# Fitting a nanobody to an ArsR-type helix-turn-helix protein

How does a binder grip a surface that is part greasy and part charged? The site on this target, an HTH arsR-type domain-containing protein from candidate-phyla bacteria, mixes leucines and a tyrosine with arginines, a lysine and a glutamate. A binder must cover the hydrophobic groups without stranding the charged ones.

Target sequence: MNNLQLHEQYLKVLASKKRLHILLYLRRNKLATVNELADAIDLKKQATSKHLRILRLAKIVKPNKKGLFVKYRLALPQEKMVRQVLSVIQ

Starting nanobody: QVQLVESGGGLVQAGGSLRLSCAASGIIFRSAHMAWYRQDPGKQRALVARISIFGNLYYDDSVKGRFTISRDNAKNTVHLQMNSLKPEDTAVYYCNAASLALNGEYWGQGTQVTVSS

Here is the predicted structure of the unmutated complex.
């Protein structure tokens, strides 16, 4: 897989209104559960979990276990492409 | 099928060095985020170091300046150079790969690192 293909894959991860909404929410709120994110982006829990899996495998978000619940946060360090996209679409 | 095989663990005295290696097969290695985790008895696996597909590096605070993660895309390997080892570095170390292309996260079998006083 060449460099353009790797970047295309990452851009496709960001090419989703719902995933961008998740990322903007986490930037503002720092931590959130699947239920909190589902409410914020107006989706069912299952659909929200699928978006979170895509973001987690891309290492854009990080799951943290807090007792019985998993809370998500933006990964640190964050990829430059992700930081630049979020700064533009504020 | 994806396989991650760790090697290079063992027993070493405090202040010593080890180099862990992880050989990956069945994966598009260039497109995988690679990491090393450690596991202490009775605890969850904890991230030690990560190298992204774009070369971004992460180190846990406890290993910064002592450990170096690197990848060799020609050999499909990731390495963890462990210097100035301490008894508290004793753990089972696991290689980890995350791939959007394969829609999965994969783990090796682990390699024991033991640091004696």
């Amino acid at each position: 897989m060449n460099n353009l293909q790797l970047h295309e894959q990452y851009l496709k991860v960001l090419a989703s209104k719902k995933r961008l909404h998740i990322l903007l929410y986490l930037r503002r709120n720092k931590l959130a559960t699947v239920n909190e994110l589902a409410d914020a982006i107006d989706l069912k829990k299952q659909a929200t979990s699928k978006h979170l899996r895509i973001l987690r495998l891309a290492k854009i978000v990080k799951p943290n276990k807090k007792g019985l619940f998993v809370k998500y946060r933006l990964a640190l360090p964050q990829e430059k492409m992700v930081r630049q996209v979020l700064s533009v679409i504020q | 099928q994806v396989q991650l095989v760790e090697s290079g663990g063992g027993l070493v005295q405090a202040g010593g060095s080890l180099r862990l290696s992880c050989a990956a097969s069945g994966i598009i290695f260039r497109s995988a985020h690679m990491a090393w985790y450690r596991q202490d008895p009775g605890k969850q696996r904890a991230l030690v170091a990560r190298i992204s597909i774009f070369g971004n590096l992460y180190y846990d605070d406890s290993v910064k300046g002592r450990f170096t993660i690197s990848r060799d895309n020609a050999k499909n390997t990731v390495h963890l150079q462990m210097n100035s080892l301490k008894p508290e570095d004793t753990a089972v170390y696991y290689c980890n790969a995350a791939s959007l292309a394969l829609n999965g996260e994969y783990w090796g079998q682990g390699t024991q690192v033991t640091v004696s006083s």

Residues are numbered sequentially along each chain, without an antibody numbering scheme. All structures and outcomes here are computer predictions, untested by experiment. Each design is compared with the parent, the best design up to that point.

## S31T and I53V

Q: What follows from two conservative swaps, S31T in CDR1 and I53V in CDR2?

A: Predicted affinity falls sharply, and no reliable pose emerges. In the parent, Ser31 touches the target's Met1, and Ile53 rests on its Leu6 and Tyr10. Shorter valine may underfill that patch, or threonine's branch may crowd the loop.

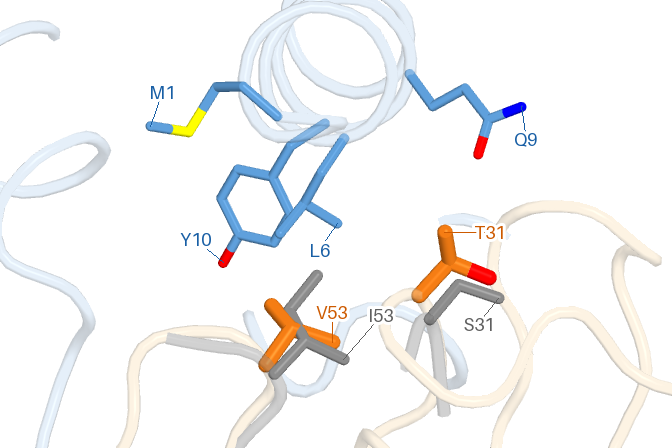
S31T and I53V near target Met1, Leu6, Gln9 and Tyr10, with old side chains gray, new ones orange and target residues blue. These views use one predicted model apiece and draw its polar contacts as dashes; only those that persist from model to model count as bonds in the text.

## R30L and L57V

Q: What about R30L in CDR1 with L57V in CDR2?

A: Predicted affinity is much lower, with no dependable pose. The parent's Arg30 lies against target Leu6, while the binder's Leu57 only grazes target Pro77. Leucine seems a natural partner for Leu6, so these contacts do not explain the drop.

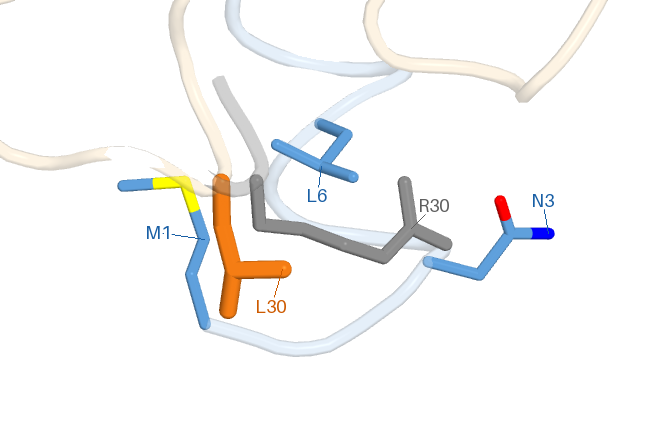
R30L beside target Met1, Asn3 and Leu6.

## R30G and L57I

Q: How do R30G and L57I fare at the same positions?

A: The design is predicted to bind worse. Without arginine's long carbon chain, position 30 hardly reaches target Leu6. The binder's Ile57 stays marginal to target Pro77, and its Asn56 stops packing against target Glu79. Thinner packing may be the cost.

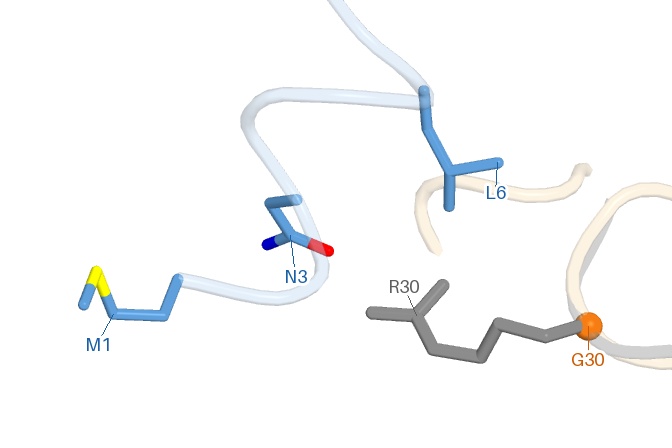
R30G beside target Met1, Asn3 and Leu6.

## F54T and Y58L

Q: What happens when F54T and Y58L replace two CDR2 aromatics?

A: Predicted affinity falls steeply, and the pose becomes uncertain. The parent's Phe54 spans target Leu6, His7, Tyr10 and Glu79, and Tyr58 leans on target Pro77. Smaller side chains probably cannot cover what these flat rings do.

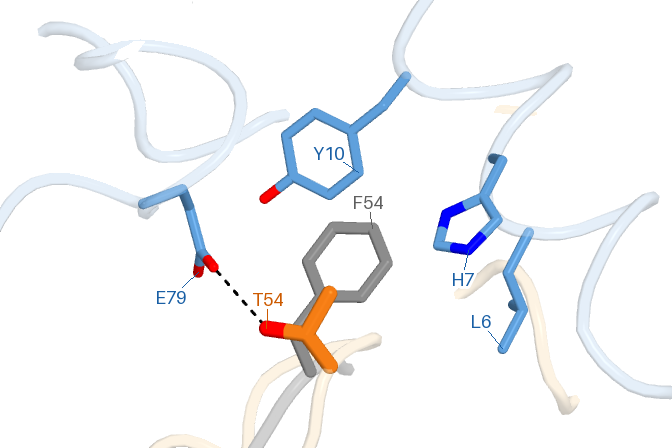
F54T among target Leu6, His7, Tyr10 and Glu79.

## F54W and N103P

Q: And F54W, paired with N103P in CDR3?

A: This design is predicted to bind far worse and has no trustworthy pose. Tryptophan may be too large for Phe54's place beside target Leu6 and Tyr10. The parent's Asn103 hydrogen-bonds to target Arg53 through both side chain and backbone, and proline's rigid ring could upset that geometry.

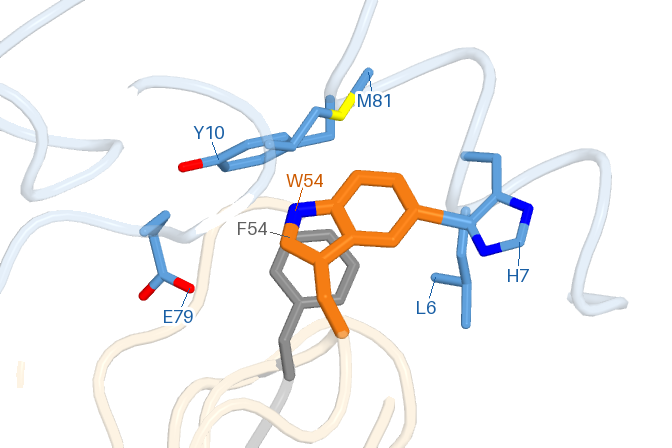
F54W among target Leu6, His7, Tyr10, Glu79 and Met81.

## S31N and R50L

Q: What do S31N in CDR1 and R50L in CDR2 do together?

A: Predicted affinity is lower. Asn31 still touches target Met1, and Leu50 packs against target Lys59 without the charge repulsion that arginine brought. Elsewhere, however, the binder's Arg30 slips off target Leu6 and its Asn56 stops packing on target Glu79, which may outweigh that relief.

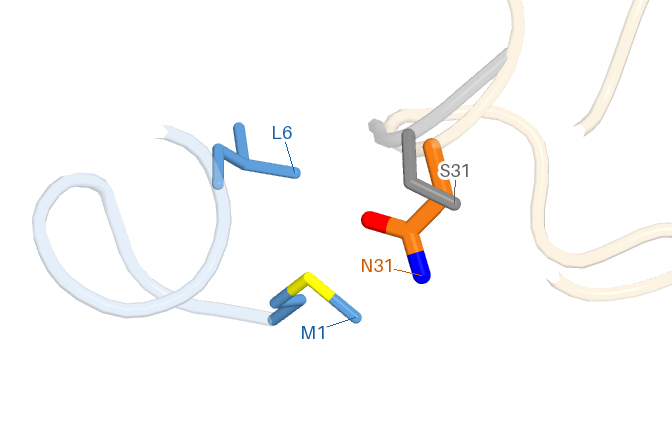
S31N beside target Met1 and Leu6.

## N103K and G104W

Q: How does CDR3 respond to N103K and G104W?

A: Predicted affinity drops a long way, and the nanobody cannot be placed reliably. Lysine would bring positive charge near target Arg53, the former partner of Asn103. Gly104 only brushes target Arg53 and Leu57, and tryptophan there could crowd or distort the loop.

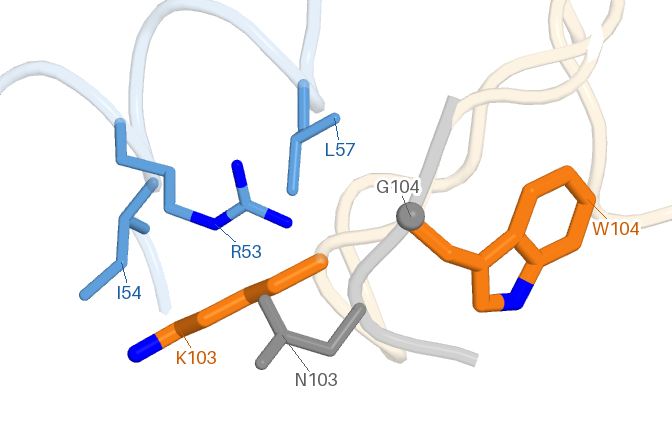
N103K and G104W, laid onto the parent's pose, near target Arg53, Ile54 and Leu57.

## L100V and G104V

Q: What comes of two CDR3 valines, L100V and G104V?

A: The pair is predicted to bind worse. Leu100 reaches target Gln9, Ile54, Leu57 and Ala58, whereas the shorter Val100 keeps only Ala58 and adds Tyr10. Val104 remains peripheral. The binder's Asn103 loses its side-chain bond to target Arg53, and fresh packing by Asn103 on target Ile54 and Glu105 on target Leu57 apparently fails to compensate.

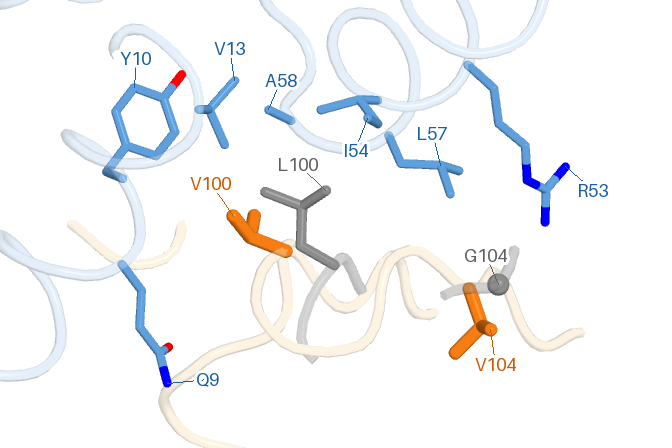
L100V and G104V near target Gln9, Tyr10, Val13, Arg53, Ile54, Leu57 and Ala58.

## H33F and N103G

Q: What is the effect of H33F in CDR1 with N103G in CDR3?

A: Predicted affinity rises, and both swaps pass into a new parent. Phe33 gives up histidine's hydrogen bonds to target Tyr10 and the Ala58 backbone but still packs against Tyr10, Ala58 and Lys59. Gly103 keeps only the backbone bond to target Arg53. The binder also loses packing of Asn56 on target Glu79 and Leu100 on target Ile54. A greasier ring or a freer loop may be worth more than what is lost.

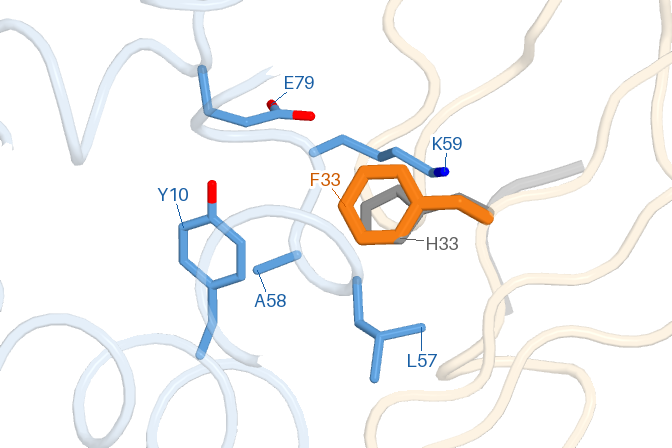
H33F among target Tyr10, Leu57, Ala58, Lys59 and Glu79.

## F33H and G104Q

Q: What if F33H restores histidine, alongside G104Q?

A: Predicted affinity is far lower. His33 bonds to the backbone of target Ala58 but leaves Tyr10, which the binder's Leu100 now touches. Gln104 merely skims target Leu57, and the binder's Phe54 loses target Glu79. Either the lost ring packing or a less flexible CDR3 could be responsible.

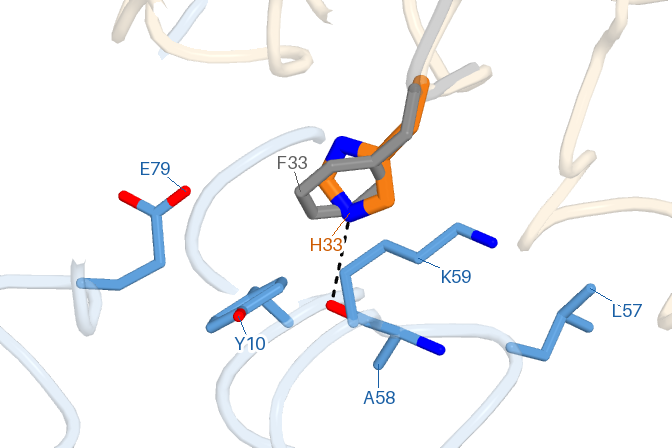
F33H among target Tyr10, Leu57, Ala58, Lys59 and Glu79.

## I28V and R50N

Q: Where do I28V in CDR1 and R50N in CDR2 lead?

A: Predicted affinity is about unchanged, so the parent stays. Val28 touches target Met1 as isoleucine did, and the binder's Ser31 gains a hydrogen bond to target Gln9. Asn50 sheds both the repulsion from target Lys59 and the packing against it, effects that may cancel.

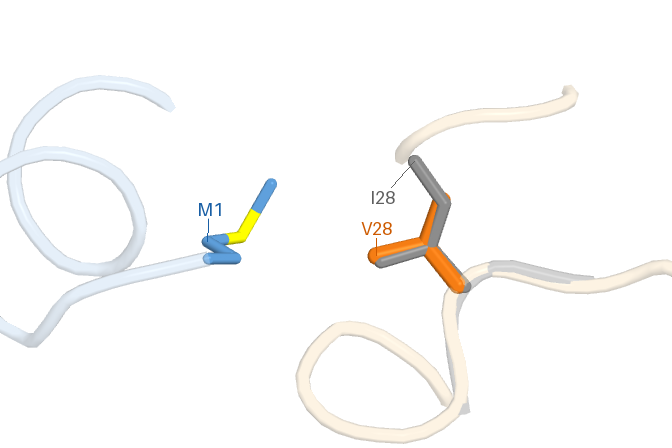
I28V beside target Met1.

## M34T and S52H

Q: How about M34T in CDR1 with S52H in CDR2?

A: The design is predicted to bind better and becomes the parent. His52 keeps serine's hydrogen bond to target Glu79 and adds ring packing against Glu79 and Tyr10. The binder's Leu100 gains target Tyr10 and Val13, while Ile28 leaves target Met1 and Asn56 loses its bond to Glu79. Histidine's double role is a plausible cause, though position 34, with no steady target contact before or after, could act indirectly.

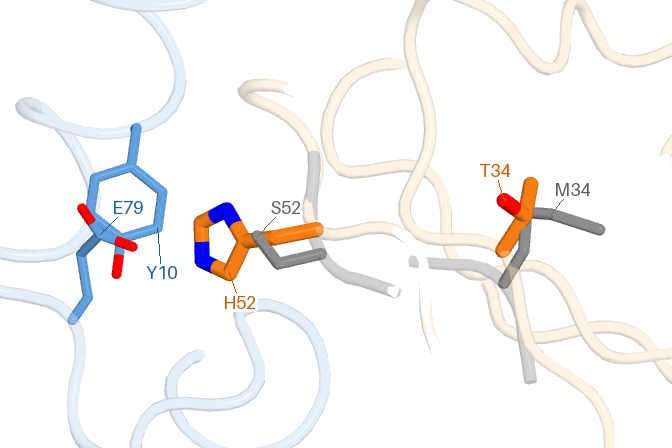
S52H and M34T, with target Tyr10 and Glu79.

## F33N and Y58N

Q: What do the asparagines of F33N and Y58N bring?

A: Predicted affinity plunges, and no credible pose remains. Phe33 covers target Tyr10, Ala58 and Lys59 in the parent, and Tyr58 covers target Pro77. Small polar amides are probably poor substitutes for that broad packing.

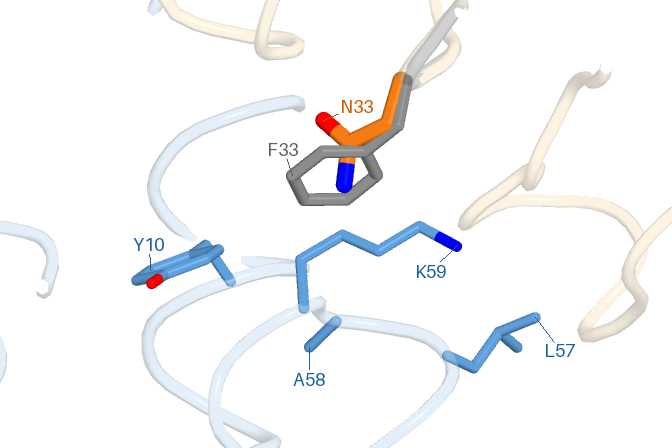
F33N, laid onto the parent's pose, near target Tyr10, Leu57, Ala58 and Lys59.

## S31N and G55D

Q: What happens when S31N returns, now with G55D in CDR2?

A: Predicted affinity is higher, and both swaps are carried forward. Ser31 only grazes target Met1 and Leu6 in the parent, but the longer Asn31 packs against both. The binder's Ile53 shifts from target Leu6 to Tyr10. Like glycine, Asp55 makes no lasting target contact, though it may shape the loop. Since S31N also appears in an earlier, weaker-ranked design, its companion swap or background seems to matter.

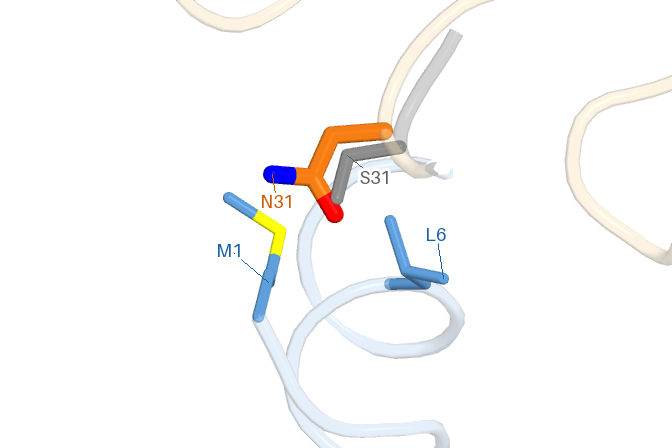
S31N beside target Met1 and Leu6.

## H52D and N56Y

Q: How does CDR2 take H52D and N56Y?

A: The design is predicted to bind much worse, with no settled pose. Aspartate removes the His52 ring from target Tyr10 and puts negative charge where histidine bonded to target Glu79, inviting repulsion. Asn56 only brushes Glu79, and a bulky tyrosine there might add crowding.

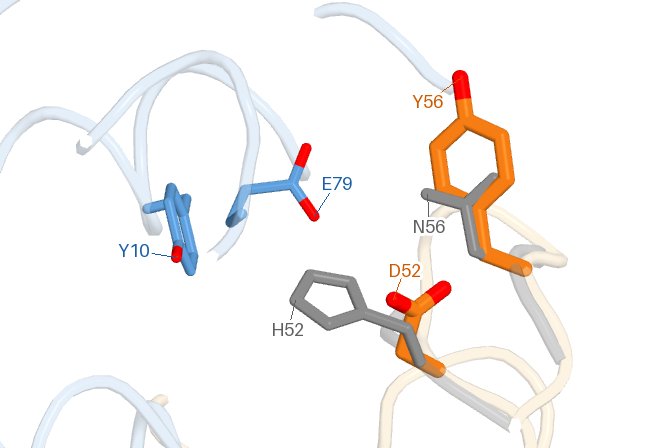
H52D and N56Y, laid onto the parent's pose, near target Tyr10 and Glu79.

## R30P and F33Y

Q: What results from R30P and F33Y, both in CDR1?

A: Predicted affinity falls heavily, and the pose is unreliable. Proline cannot make Arg30's hydrogen bond to the backbone of target Met1 and may bend the loop. Tyrosine's hydroxyl may also fit poorly where Phe33 meets target Tyr10, Ala58 and Lys59.

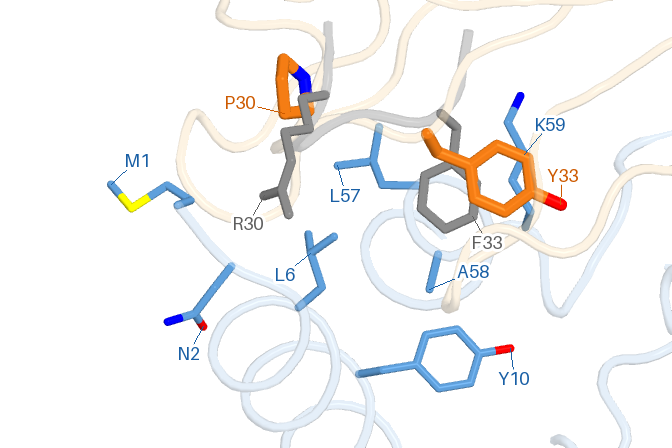
F33Y and R30P near target Met1, Asn2, Leu6, Tyr10, Leu57, Ala58 and Lys59.

## F33M and E105D

Q: What about F33M in CDR1 with E105D in CDR3?

A: Predicted affinity is much lower. Met33 keeps target Ala58 and Lys59 but misses Tyr10. Glu105 forms salt bridges with target Arg56 and Lys59, whereas the shorter Asp105 reaches only Lys59. The binder's Asn31 also leaves target Met1. Both swaps preserve chemical character, so shape and reach seem to count too.

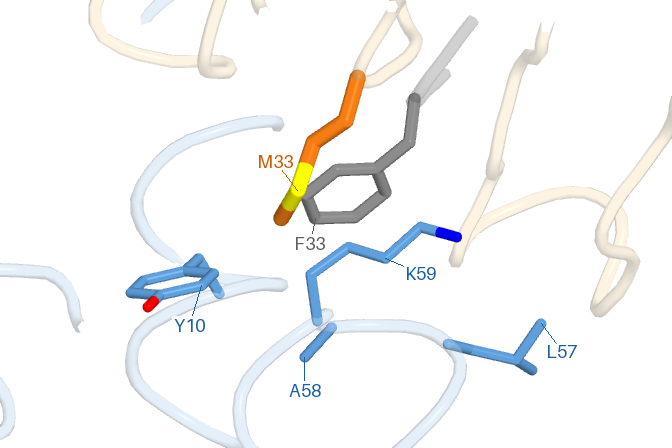
F33M among target Tyr10, Leu57, Ala58 and Lys59.

## F33H and N56G

Q: How does F33H fare beside N56G?

A: Predicted affinity falls sharply. His33 hydrogen-bonds to target Tyr10 and the Ala58 backbone and packs on Ala58 and Lys59, but the ring packing on Tyr10 goes. Gly56 loses a faint touch on target Glu79. The binder's His52 leaves Tyr10 and its Tyr58 leaves target Pro77, although Ile53 regains target Leu6. Hydrogen bonds apparently do not repay the lost packing.

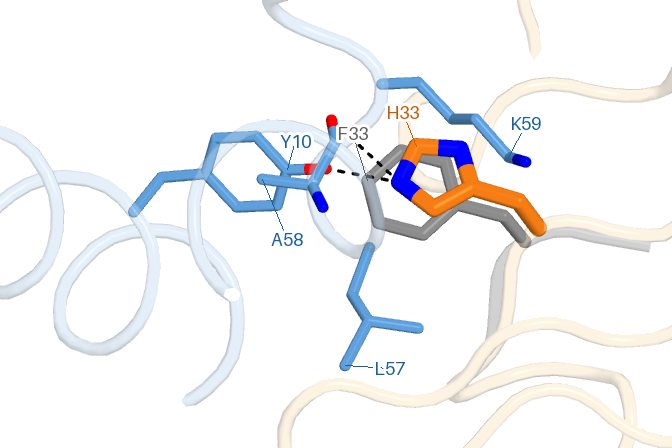
F33H among target Tyr10, Leu57, Ala58 and Lys59.

## What this target wants

The best design carries S31N, H33F, M34T, S52H, G55D and N103G. It is predicted to bind far better than the starting nanobody, and its modelled interface is confident.

Final sequence: QVQLVESGGGLVQAGGSLRLSCAASGIIFRNAFTAWYRQDPGKQRALVARIHIFDNLYYDDSVKGRFTISRDNAKNTVHLQMNSLKPEDTAVYYCNAASLALGGEYWGQGTQVTVSS

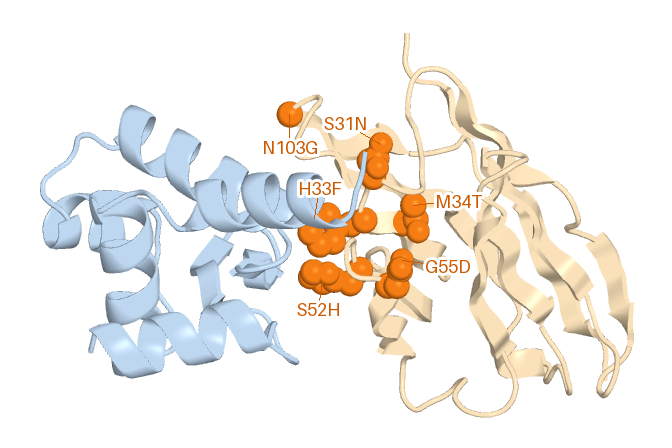
The final complex, with the target pale blue, the binder pale orange and side chains that differ from the start as orange spheres.

Because swaps come in pairs, each preference is an inference. The predictions favor surrounding target Tyr10 with rings and hydrophobic side chains: the binder's Phe33, His52, Ile53, Phe54 and Leu100. Position 33 appears to suit phenylalanine, position 52 a ring that can also hydrogen-bond to target Glu79, and position 100 a side chain long enough to reach target Leu57.

Around that core, they favor Arg30 and Asn31 near target Met1, an aromatic at 58 against target Pro77, a backbone bond from Gly103 to target Arg53, and glutamate at 105 to span target Arg56 and Lys59. Removing the binder's positive charge at 50 brings no predicted gain in either pairing.

The predictions argue against shrinking the packing residues, replacing Gly104, putting proline at 30 or 103, and placing an acid beside target Glu79 or a base beside target Arg53.